User: What is the target? Its sequence is: MEQIPDEPEPLPGAELYLSAFHDLSGDRQYGAMGGAGPIPWLALDRWAGRAGLDGDDFDRLVRMVRAVDAEWLADQAERAEAERQRQKRD

Expert: It is a tail assembly chaperone from Hyphomicrobiales, or possibly one domain of it.

User: And the site? The starting antibody Fv is: VH: EVQLVESGGGLVQPGGSLRLSCAASGFFLSLYRMHWVRQAPGKGLEWVASIALFLGRISYADSVKGRFTISADTSKNTAYLQMNSLRAEDTAVYYCARLFAQESGGTILRGLDYWGQGTLVTVSS VL: DIQMTQSPSSLSASVGDRVTITCRASQSVSNAVAWYQQKPGSAPSLLIYSASYLQSGVPSRFSGSRSGTDFTLTISSLQPEDFATYYCQQNYSIRRLTFGQGTKVEIK

Folding the sequences together gives this model.
């Protein structure tokens, strides 16, 4: 027996969107105080072009990556607030 | 259609264990922070735990820390709550919920936009 | 933890009344407060997020506002289907969410 039965693939879009998010995280802008900005739309557009995504697939990429990015930004904001509270106690 | 379905509740003796499941459909669980929230009979809502897989973030309420473990399986699009050392005060309906987040003009908008129907856990002698 | 103090704990009102429920945070939470409706026997559902944004599908008679650490849910003209318990919730600390104790609204 050289093959095991195929398990159902994970929802294929999740891995695509996480890959895009990770690839594009380096393109975000940061404010002077170190605050992270969102992944730029133009970066998403260029990434999608190289991946051959257009139409509804492009629209879905944007929605899914923005959802992941918003949660990442929320996590960054919470860490920044925790640091401000520590400094206020000093 | 976004849907969350909890299962695994039941009657258990103090000190016992149960594992709750939260099966998600209509969205990718790995892209969102997921929460467990419980409600004791006739009482208000109490946050229990959260997991954001893509961030590697897990958090617990003090009342359950060390006894409960939240986890998720992306291949099944399902979150779990392993409950050990159960006590009478853990009796509640347990809900799972999805935290939506949206960036808008430098502000992050957030809310628990979808909830399951809940599963009842009764801890009684 | 951030405490959310909700008042009143219950109220009775007639159809058509304007209803106001308040929630005070124990510290600044910016606009990161959501409001939920829970009907008997059902899970909570999101009404308002980020203090004042109306969730899709929620009737426009519901609104939210903020003044400092005070947050208000308003139902401009109470309807029979608005019989429910309402909860505020801070999500400023997304690792440790906290809810108000709830307000039960009874319709005469």
């Amino acid at each position: 027996m050289e093959q095991i039965p195929d398990e159902p693939e994970p929802l294929p879009g999740a891995e695509l969107y996480l890959s895009a998010f990770h690839d594009l995280s380096g393109d975000r802008q940061y404010g002077a105080m170190g605050g992270a900005g969102p992944i730029p739309w133009l970066a998403l557009d260029r990434w999608a072009g190289r991946a051959g995504l257009d139409g509804d697939d492009f629209d879905r990429l944007v929605r899914m990556v923005r959802a992941v990015d918003a949660e990442w930004l929320a996590d960054q904001a919470e860490r920044a607030e925790a640091e401000r509270q520590r400094q206020k106690r000093d | 259609e976004v849907q969350l379905v909890e299962s695994g509740g039941g009657l258990v003796q103090p000190g016992g264990s149960l594992r709750l499941s939260c099966a998600a459909s209509g969205f990718f669980l790995s892209l969102y922070r997921m929460h467990w929230v419980r409600q004791a009979p006739g009482k208000g809502l109490e946050w229990v735990a959260s997991i954001a897989l893509f961030l590697g973030r897990i958090s617990y309420a003090d009342s359950v820390k060390g006894r409960f473990t939240i986890s998720a399986d992306t291949s099944k699009n399902t979150a779990y709550l392993q409950m050990n050392s159960l006590r009478a005060e853990d009796t509640a309906v347990y809900y799972c919920a999805r935290l939506f987040a949206q960036e808008s003009g430098g502000t992050i908008l957030r809310g628990l936009d979808y909830w399951g129907q809940g599963t009842l856990v009764t801890v009684s002698s | 933890d951030i405490q959310m103090t909700q008042s009143p704990s219950s109220l009775s009102a007639s159809v058509g009344d304007r209803v106001t429920i308040t929630c005070r945070a124990s510290q600044s939470v910016s606009n990161a407060v959501a409001w939920y409706q829970q009907k008997p026997g059902s899970a909570p559902s999101l009404l308002i997020y980020s203090a004042s944004y109306l969730q899709s599908g929620v009737p426009s008679r519901f609104s939210g506002s903020r003044s400092g650490t005070d947050f208000t849910l308003t139902i401009s003209s109470l309807q029979p289907e608005d019989f429910a318990t309402y909860y505020c919730q801070q999500n400023y600390s997304i690792r440790r969410l906290t809810f108000g104790q709830g307000t039960k609204v009874e319709i005469k």

Expert: The site is mostly helical, with a hydrophobic patch around Y17, L18, M64 and V68, and an acidic stretch bearing E71, D75 and E78. Numbering is sequential along each chain. Antibody residues are marked heavy or light, and all others are the target's. Every structure and outcome here is a model's prediction, unverified by measurement. Each round is compared with the reference, the best design so far.

User: Do heavy L31I, R33S and I108K improve affinity over the starting design?

Expert: No, predicted affinity is far poorer, and no reliable pose emerges. In the reference, heavy L31 rests on L18, M64 and V68, heavy R33 forms salt bridges with E71 and D75, and heavy I108 touches L73 and A74. Removing those bridges and putting charge on a nonpolar surface could both hurt.

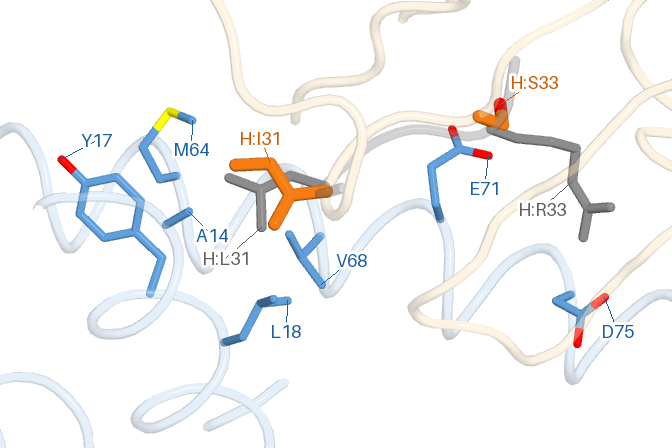
Heavy L31I and R33S near L18, V68, E71 and D75, with old side chains gray, new ones orange and target residues blue. These views use one predicted model apiece and draw its polar contacts as dashes; the text follows the consensus of the predictions, so the two can differ.

User: Do heavy A101V and light Y92W weaken the interaction?

Expert: Yes, the model weakens it. Valine keeps alanine's contacts with A70 and E71, and tryptophan lies more fully against E81. But heavy E103 leaves P38 and L73, and heavy R57 stops packing on D75, so the added bulk may shift the fit.

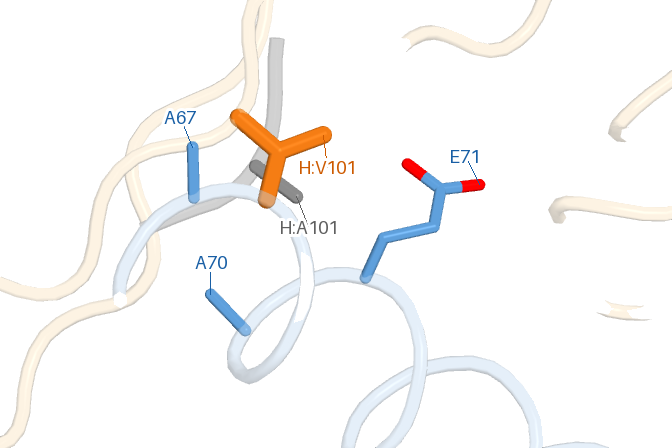
Heavy A101V beside A67, A70 and E71.

User: Consider heavy F28Y, A101L and Q102L. Do they raise, lower or preserve binding?

Expert: They lower predicted binding sharply, leaving the pose uncertain. Heavy F28 normally lies on G13, A14 and Y17, while heavy Q102 only grazes A70. Leucine may be too large for heavy A101's place against the helix, though no mutation is isolated.

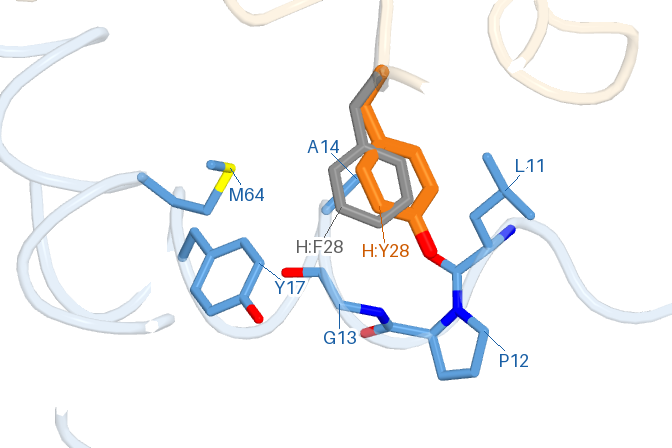
Heavy F28Y, laid onto the earlier design's pose, near G13, A14 and Y17.

User: Is the target held less tightly after heavy L99H and light I94W?

Expert: Yes, much less tightly in the prediction, with no dependable pose. Heavy L99 barely reaches E71, whereas light I94 contacts A74 and makes a backbone hydrogen bond to E78. Tryptophan might crowd that arrangement.

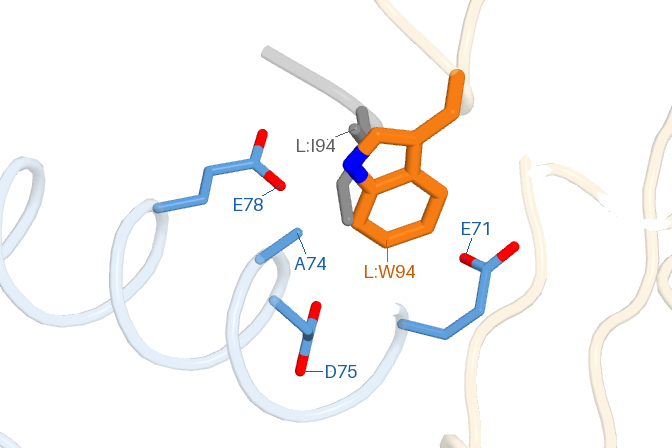
Light I94W near A74, D75 and E78.

User: What is expected from heavy L31I and I108L?

Expert: Probably diminished binding. Heavy I31 keeps L18 and M64 but loses V68, and heavy L108 leaves L73 and only brushes A74. The bridge from heavy R33 to D75 also goes. Both mutations merely move a branch point, suggesting that shape matters as well as hydrophobicity.

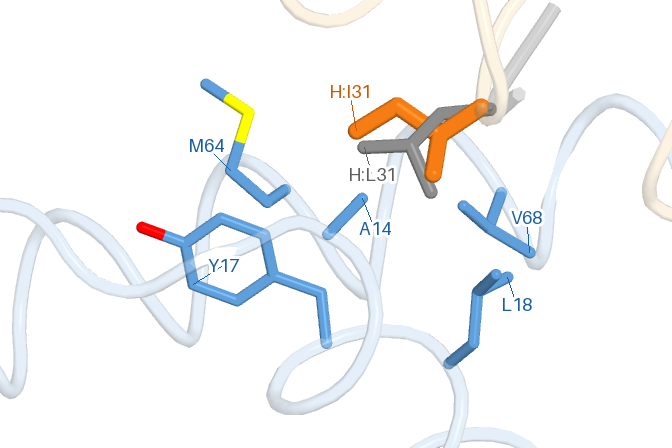
Heavy L31I among L18, M64 and V68.

User: Do heavy A101H and R110W give better affinity?

Expert: No, computed affinity is much poorer, and the model cannot place the binder confidently. The original residues sit against A70, E71 and A74, where there may be little room for rings.

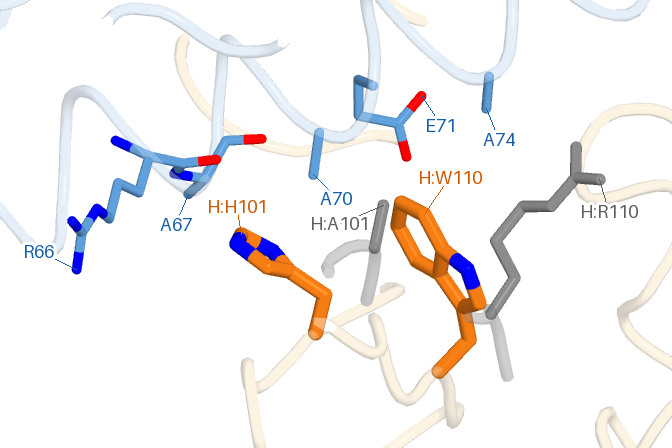
Heavy A101H and R110W near A70, E71 and A74.

User: Do heavy F54L and R57W weaken the interaction?

Expert: Yes, greatly in the model, and the pose is unresolved. The mutations remove an aromatic ring from V68 and E71 and a salt bridge from D75, either of which could be costly.

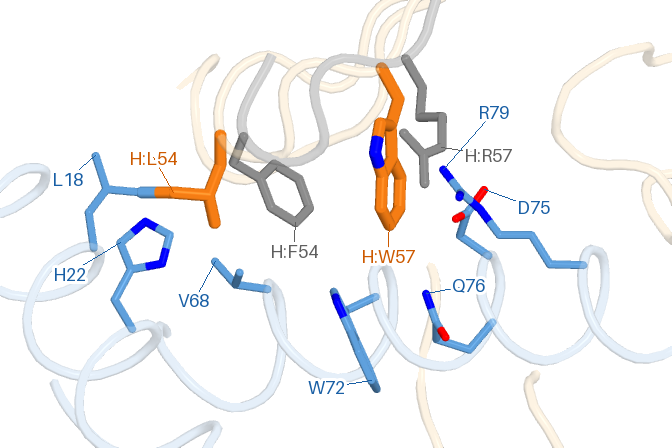
Heavy R57W and F54L near V68, D75 and R79.

User: How do heavy A52V and light R95K affect binding?

Expert: They raise predicted binding, and this becomes the reference. Heavy V52, in CDR-H2, just reaches E71, and neighboring heavy F54 gains L18. Light K95 still touches E78 but loses arginine's salt bridge and backbone hydrogen bond there, and sits near the like-charged R79. Heavy R33 also loses its D75 bridge. Better hydrophobic packing may compensate, but the contacts don't fully explain the gain.

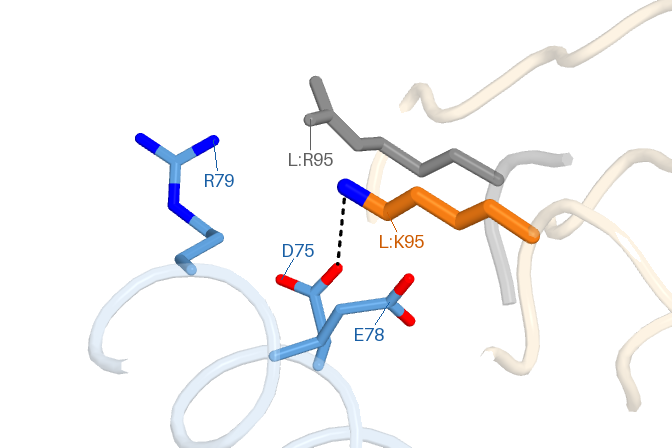
Light R95K beside E78 and R79.

User: Is the target bound less tightly after heavy Q102E and light K95S?

Expert: No, the model has it bound more tightly, so both are carried forward. Heavy E102 grazes A70 as glutamine does. Light S95 hydrogen-bonds to E78 through backbone and side chain, and heavy R33 regains D75. A small, neutral donor plausibly suits E78 while avoiding repulsion from R79.

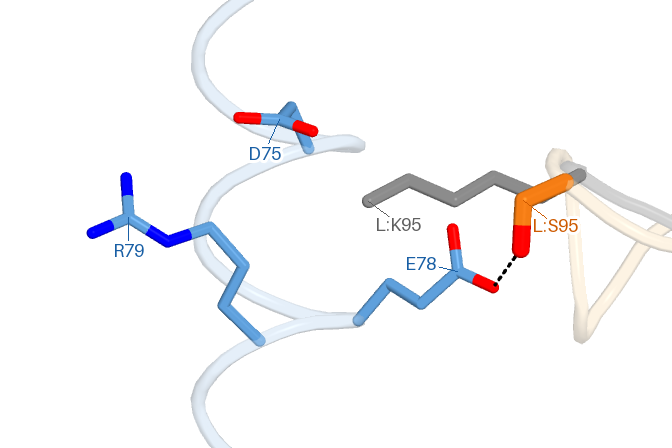
Light K95S beside E78 and R79.

User: What is the expected outcome of heavy F28T, heavy E103L and light I94L?

Expert: Probably much diminished binding. Heavy F28 covers P12, G13, A14 and Y17, but threonine hardly touches even A14. Heavy L103 keeps P38 and loses L73. Light L94 retains A74 and adds a backbone hydrogen bond to E78, so the lost ring is the likelier cause.

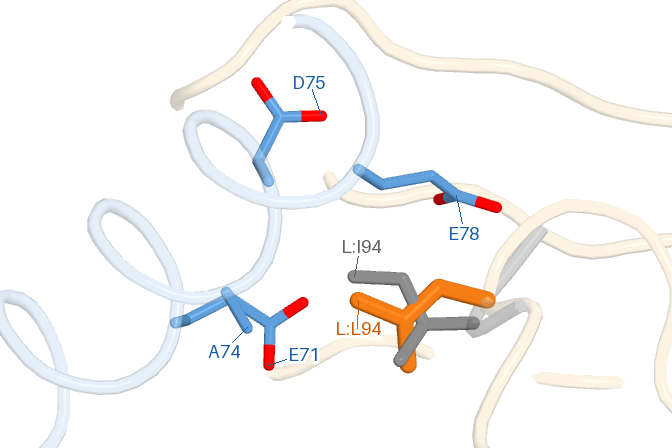
Light I94L near A74 and E78.

User: Do heavy R33T and light Y92W beat the reference's affinity?

Expert: No, predicted affinity falls far below it. Threonine offers E71 a hydrogen bond in place of arginine's bridges to E71 and D75, while tryptophan only skims A77 and E81. Light I94 loses A74. Heavy R57 gains a bridge to E78, apparently without making up the loss.

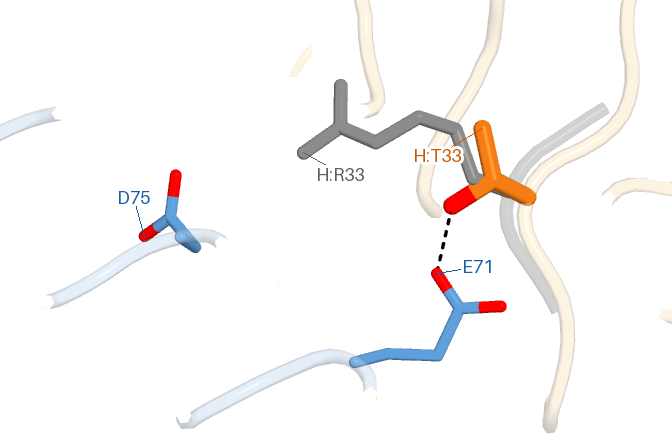
Heavy R33T beside E71 and D75.

User: Do heavy F28Y and E102D weaken the interaction?

Expert: Yes, the predicted weakening is large. Tyrosine keeps G13, A14 and Y17 but loses P12, aspartate barely meets R66 and A70, and heavy R57 stops packing on D75. The hydroxyl may fit poorly, but such modest changes don't account for the size of the drop.

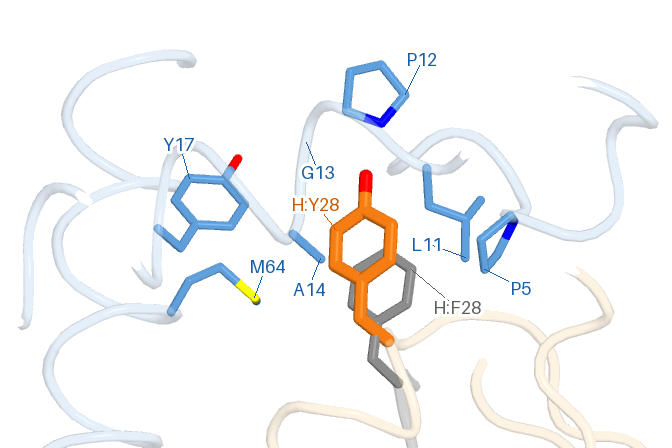
Heavy F28Y near P12, G13, A14 and Y17.

User: Do heavy F28G, heavy R57F and light Y92F raise, lower or preserve binding?

Expert: They lower computed binding severely, with no trustworthy pose. Glycine leaves no side chain to cover Y17, and heavy F57 cannot form a salt bridge with D75. Light Y92 scarcely touches E81, so its mutation probably matters less.

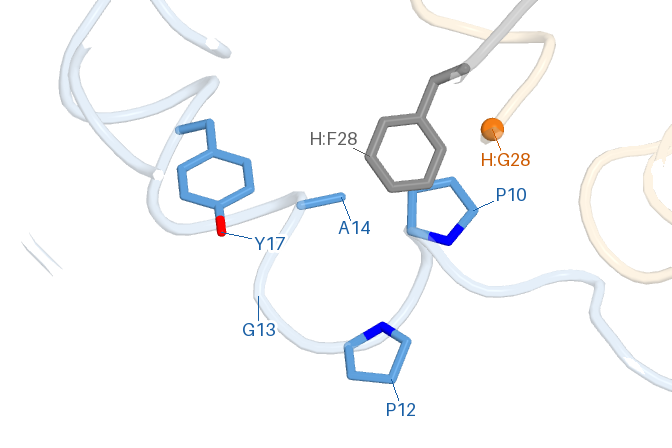
Heavy F28G near P12, A14 and Y17.

User: Is the target held less tightly after heavy F54Y and L55T?

Expert: Yes, far less tightly by prediction. Tyrosine keeps V68 and E71 but loses L18, perhaps because its hydroxyl is unsuited to that nonpolar spot. Heavy L55 lies across W72 and D75, whereas the shorter threonine only brushes W72.

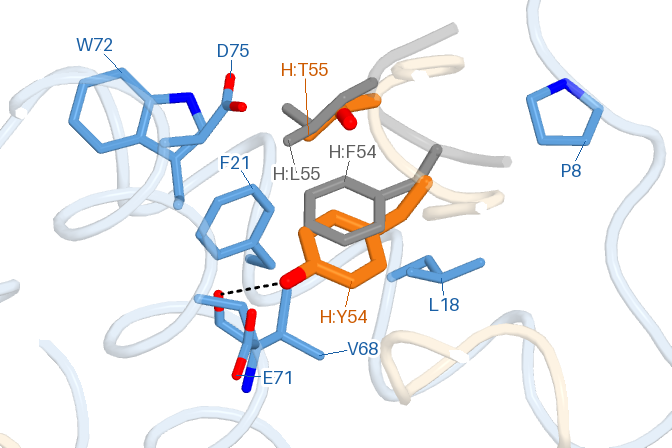
Heavy F54Y and L55T near L18, V68, W72 and D75.

User: What is expected from heavy R57E, heavy A101K and light S95K?

Expert: Probably far weaker binding, and the pose is in doubt. Glutamate would repel D75 where arginine pairs with it, heavy K101 brings bulk against A70, and light K95 gives up serine's hydrogen bonds to E78.

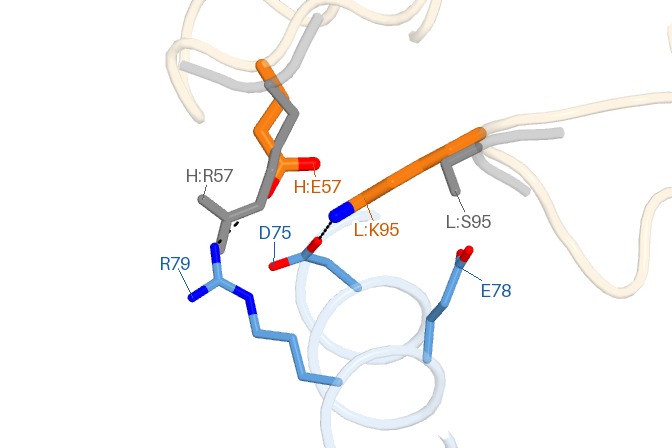
Heavy R57E and light S95K near D75, E78 and R79.

User: Do heavy L55R, T107I and G111R give better affinity?

Expert: Yes, predicted affinity improves, and all three enter the reference. Heavy R55 keeps leucine's packing on W72 and D75, adding a salt bridge to D75 and a hydrogen bond to Q76, despite nearby R79. Heavy F54 also gains F21. Heavy 107 and 111, in CDR-H3, make no lasting target contact before or after, so heavy R55 is the likely contributor, though indirect effects remain possible.

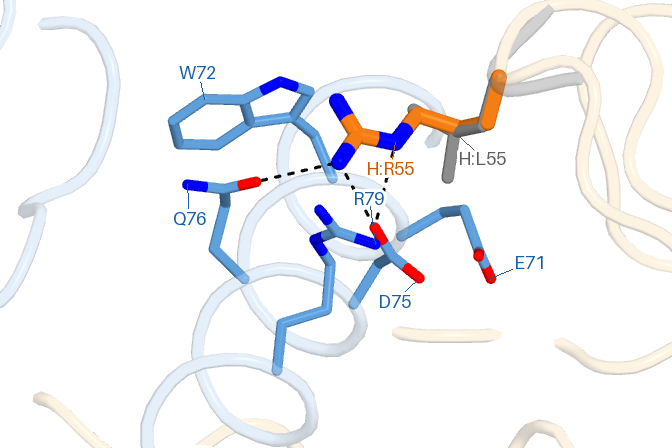
Heavy L55R beside W72, D75, Q76 and R79.

User: Do heavy R33F and light S95K weaken the interaction?

Expert: Yes, heavily in the model, which finds no convincing pose. Phenylalanine cannot pair with E71 or D75, and lysine removes the hydroxyl that bonds to E78.

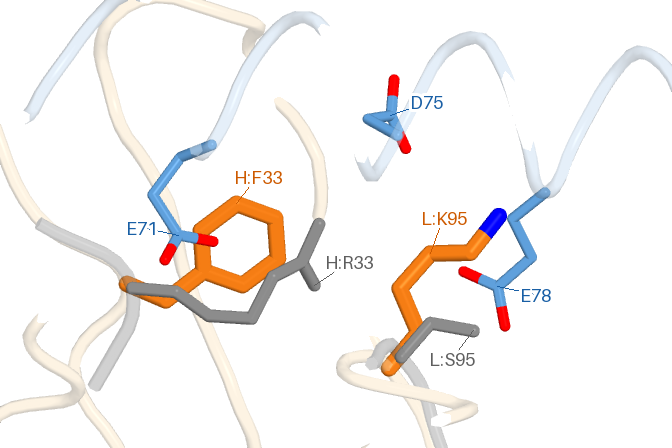
Heavy R33F and light S95K near E71, D75 and E78.

User: Which design is best overall?

Expert: The one with heavy A52V, L55R, Q102E, T107I and G111R, plus light R95S. It is predicted to bind far better than the start, with a confidently modelled interface. Its sequence is: VH: EVQLVESGGGLVQPGGSLRLSCAASGFFLSLYRMHWVRQAPGKGLEWVASIVLFRGRISYADSVKGRFTISADTSKNTAYLQMNSLRAEDTAVYYCARLFAEESGGIILRRLDYWGQGTLVTVSS VL: DIQMTQSPSSLSASVGDRVTITCRASQSVSNAVAWYQQKPGSAPSLLIYSASYLQSGVPSRFSGSRSGTDFTLTISSLQPEDFATYYCQQNYSISRLTFGQGTKVEIK

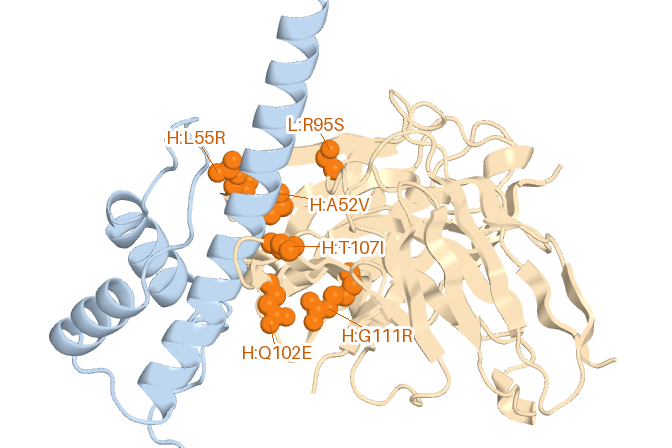
The final complex, with the target pale blue, the binder pale orange and side chains that differ from the start as orange spheres.

User: So what does this target want from a binder?

Expert: The predictions favor nonpolar side chains on the hydrophobic patch: heavy F28 against G13, A14 and Y17, heavy L31 against L18 and V68, and heavy F54 against L18, F21 and V68. On the acidic stretch they favor arginines, with heavy R33 reaching E71 and D75, and heavy R55 and R57 reaching D75. E78 appears best served by hydrogen bonds from light S93, S95 and the light I94 backbone. Heavy V52, A101 and I108 fit against E71, A70 and L73, respectively.

They disfavor replacing those phenylalanines, even with tyrosine, removing the arginines, enlarging heavy A101, or putting lysine back at light 95. Since mutations always come in groups here, each preference is an inference.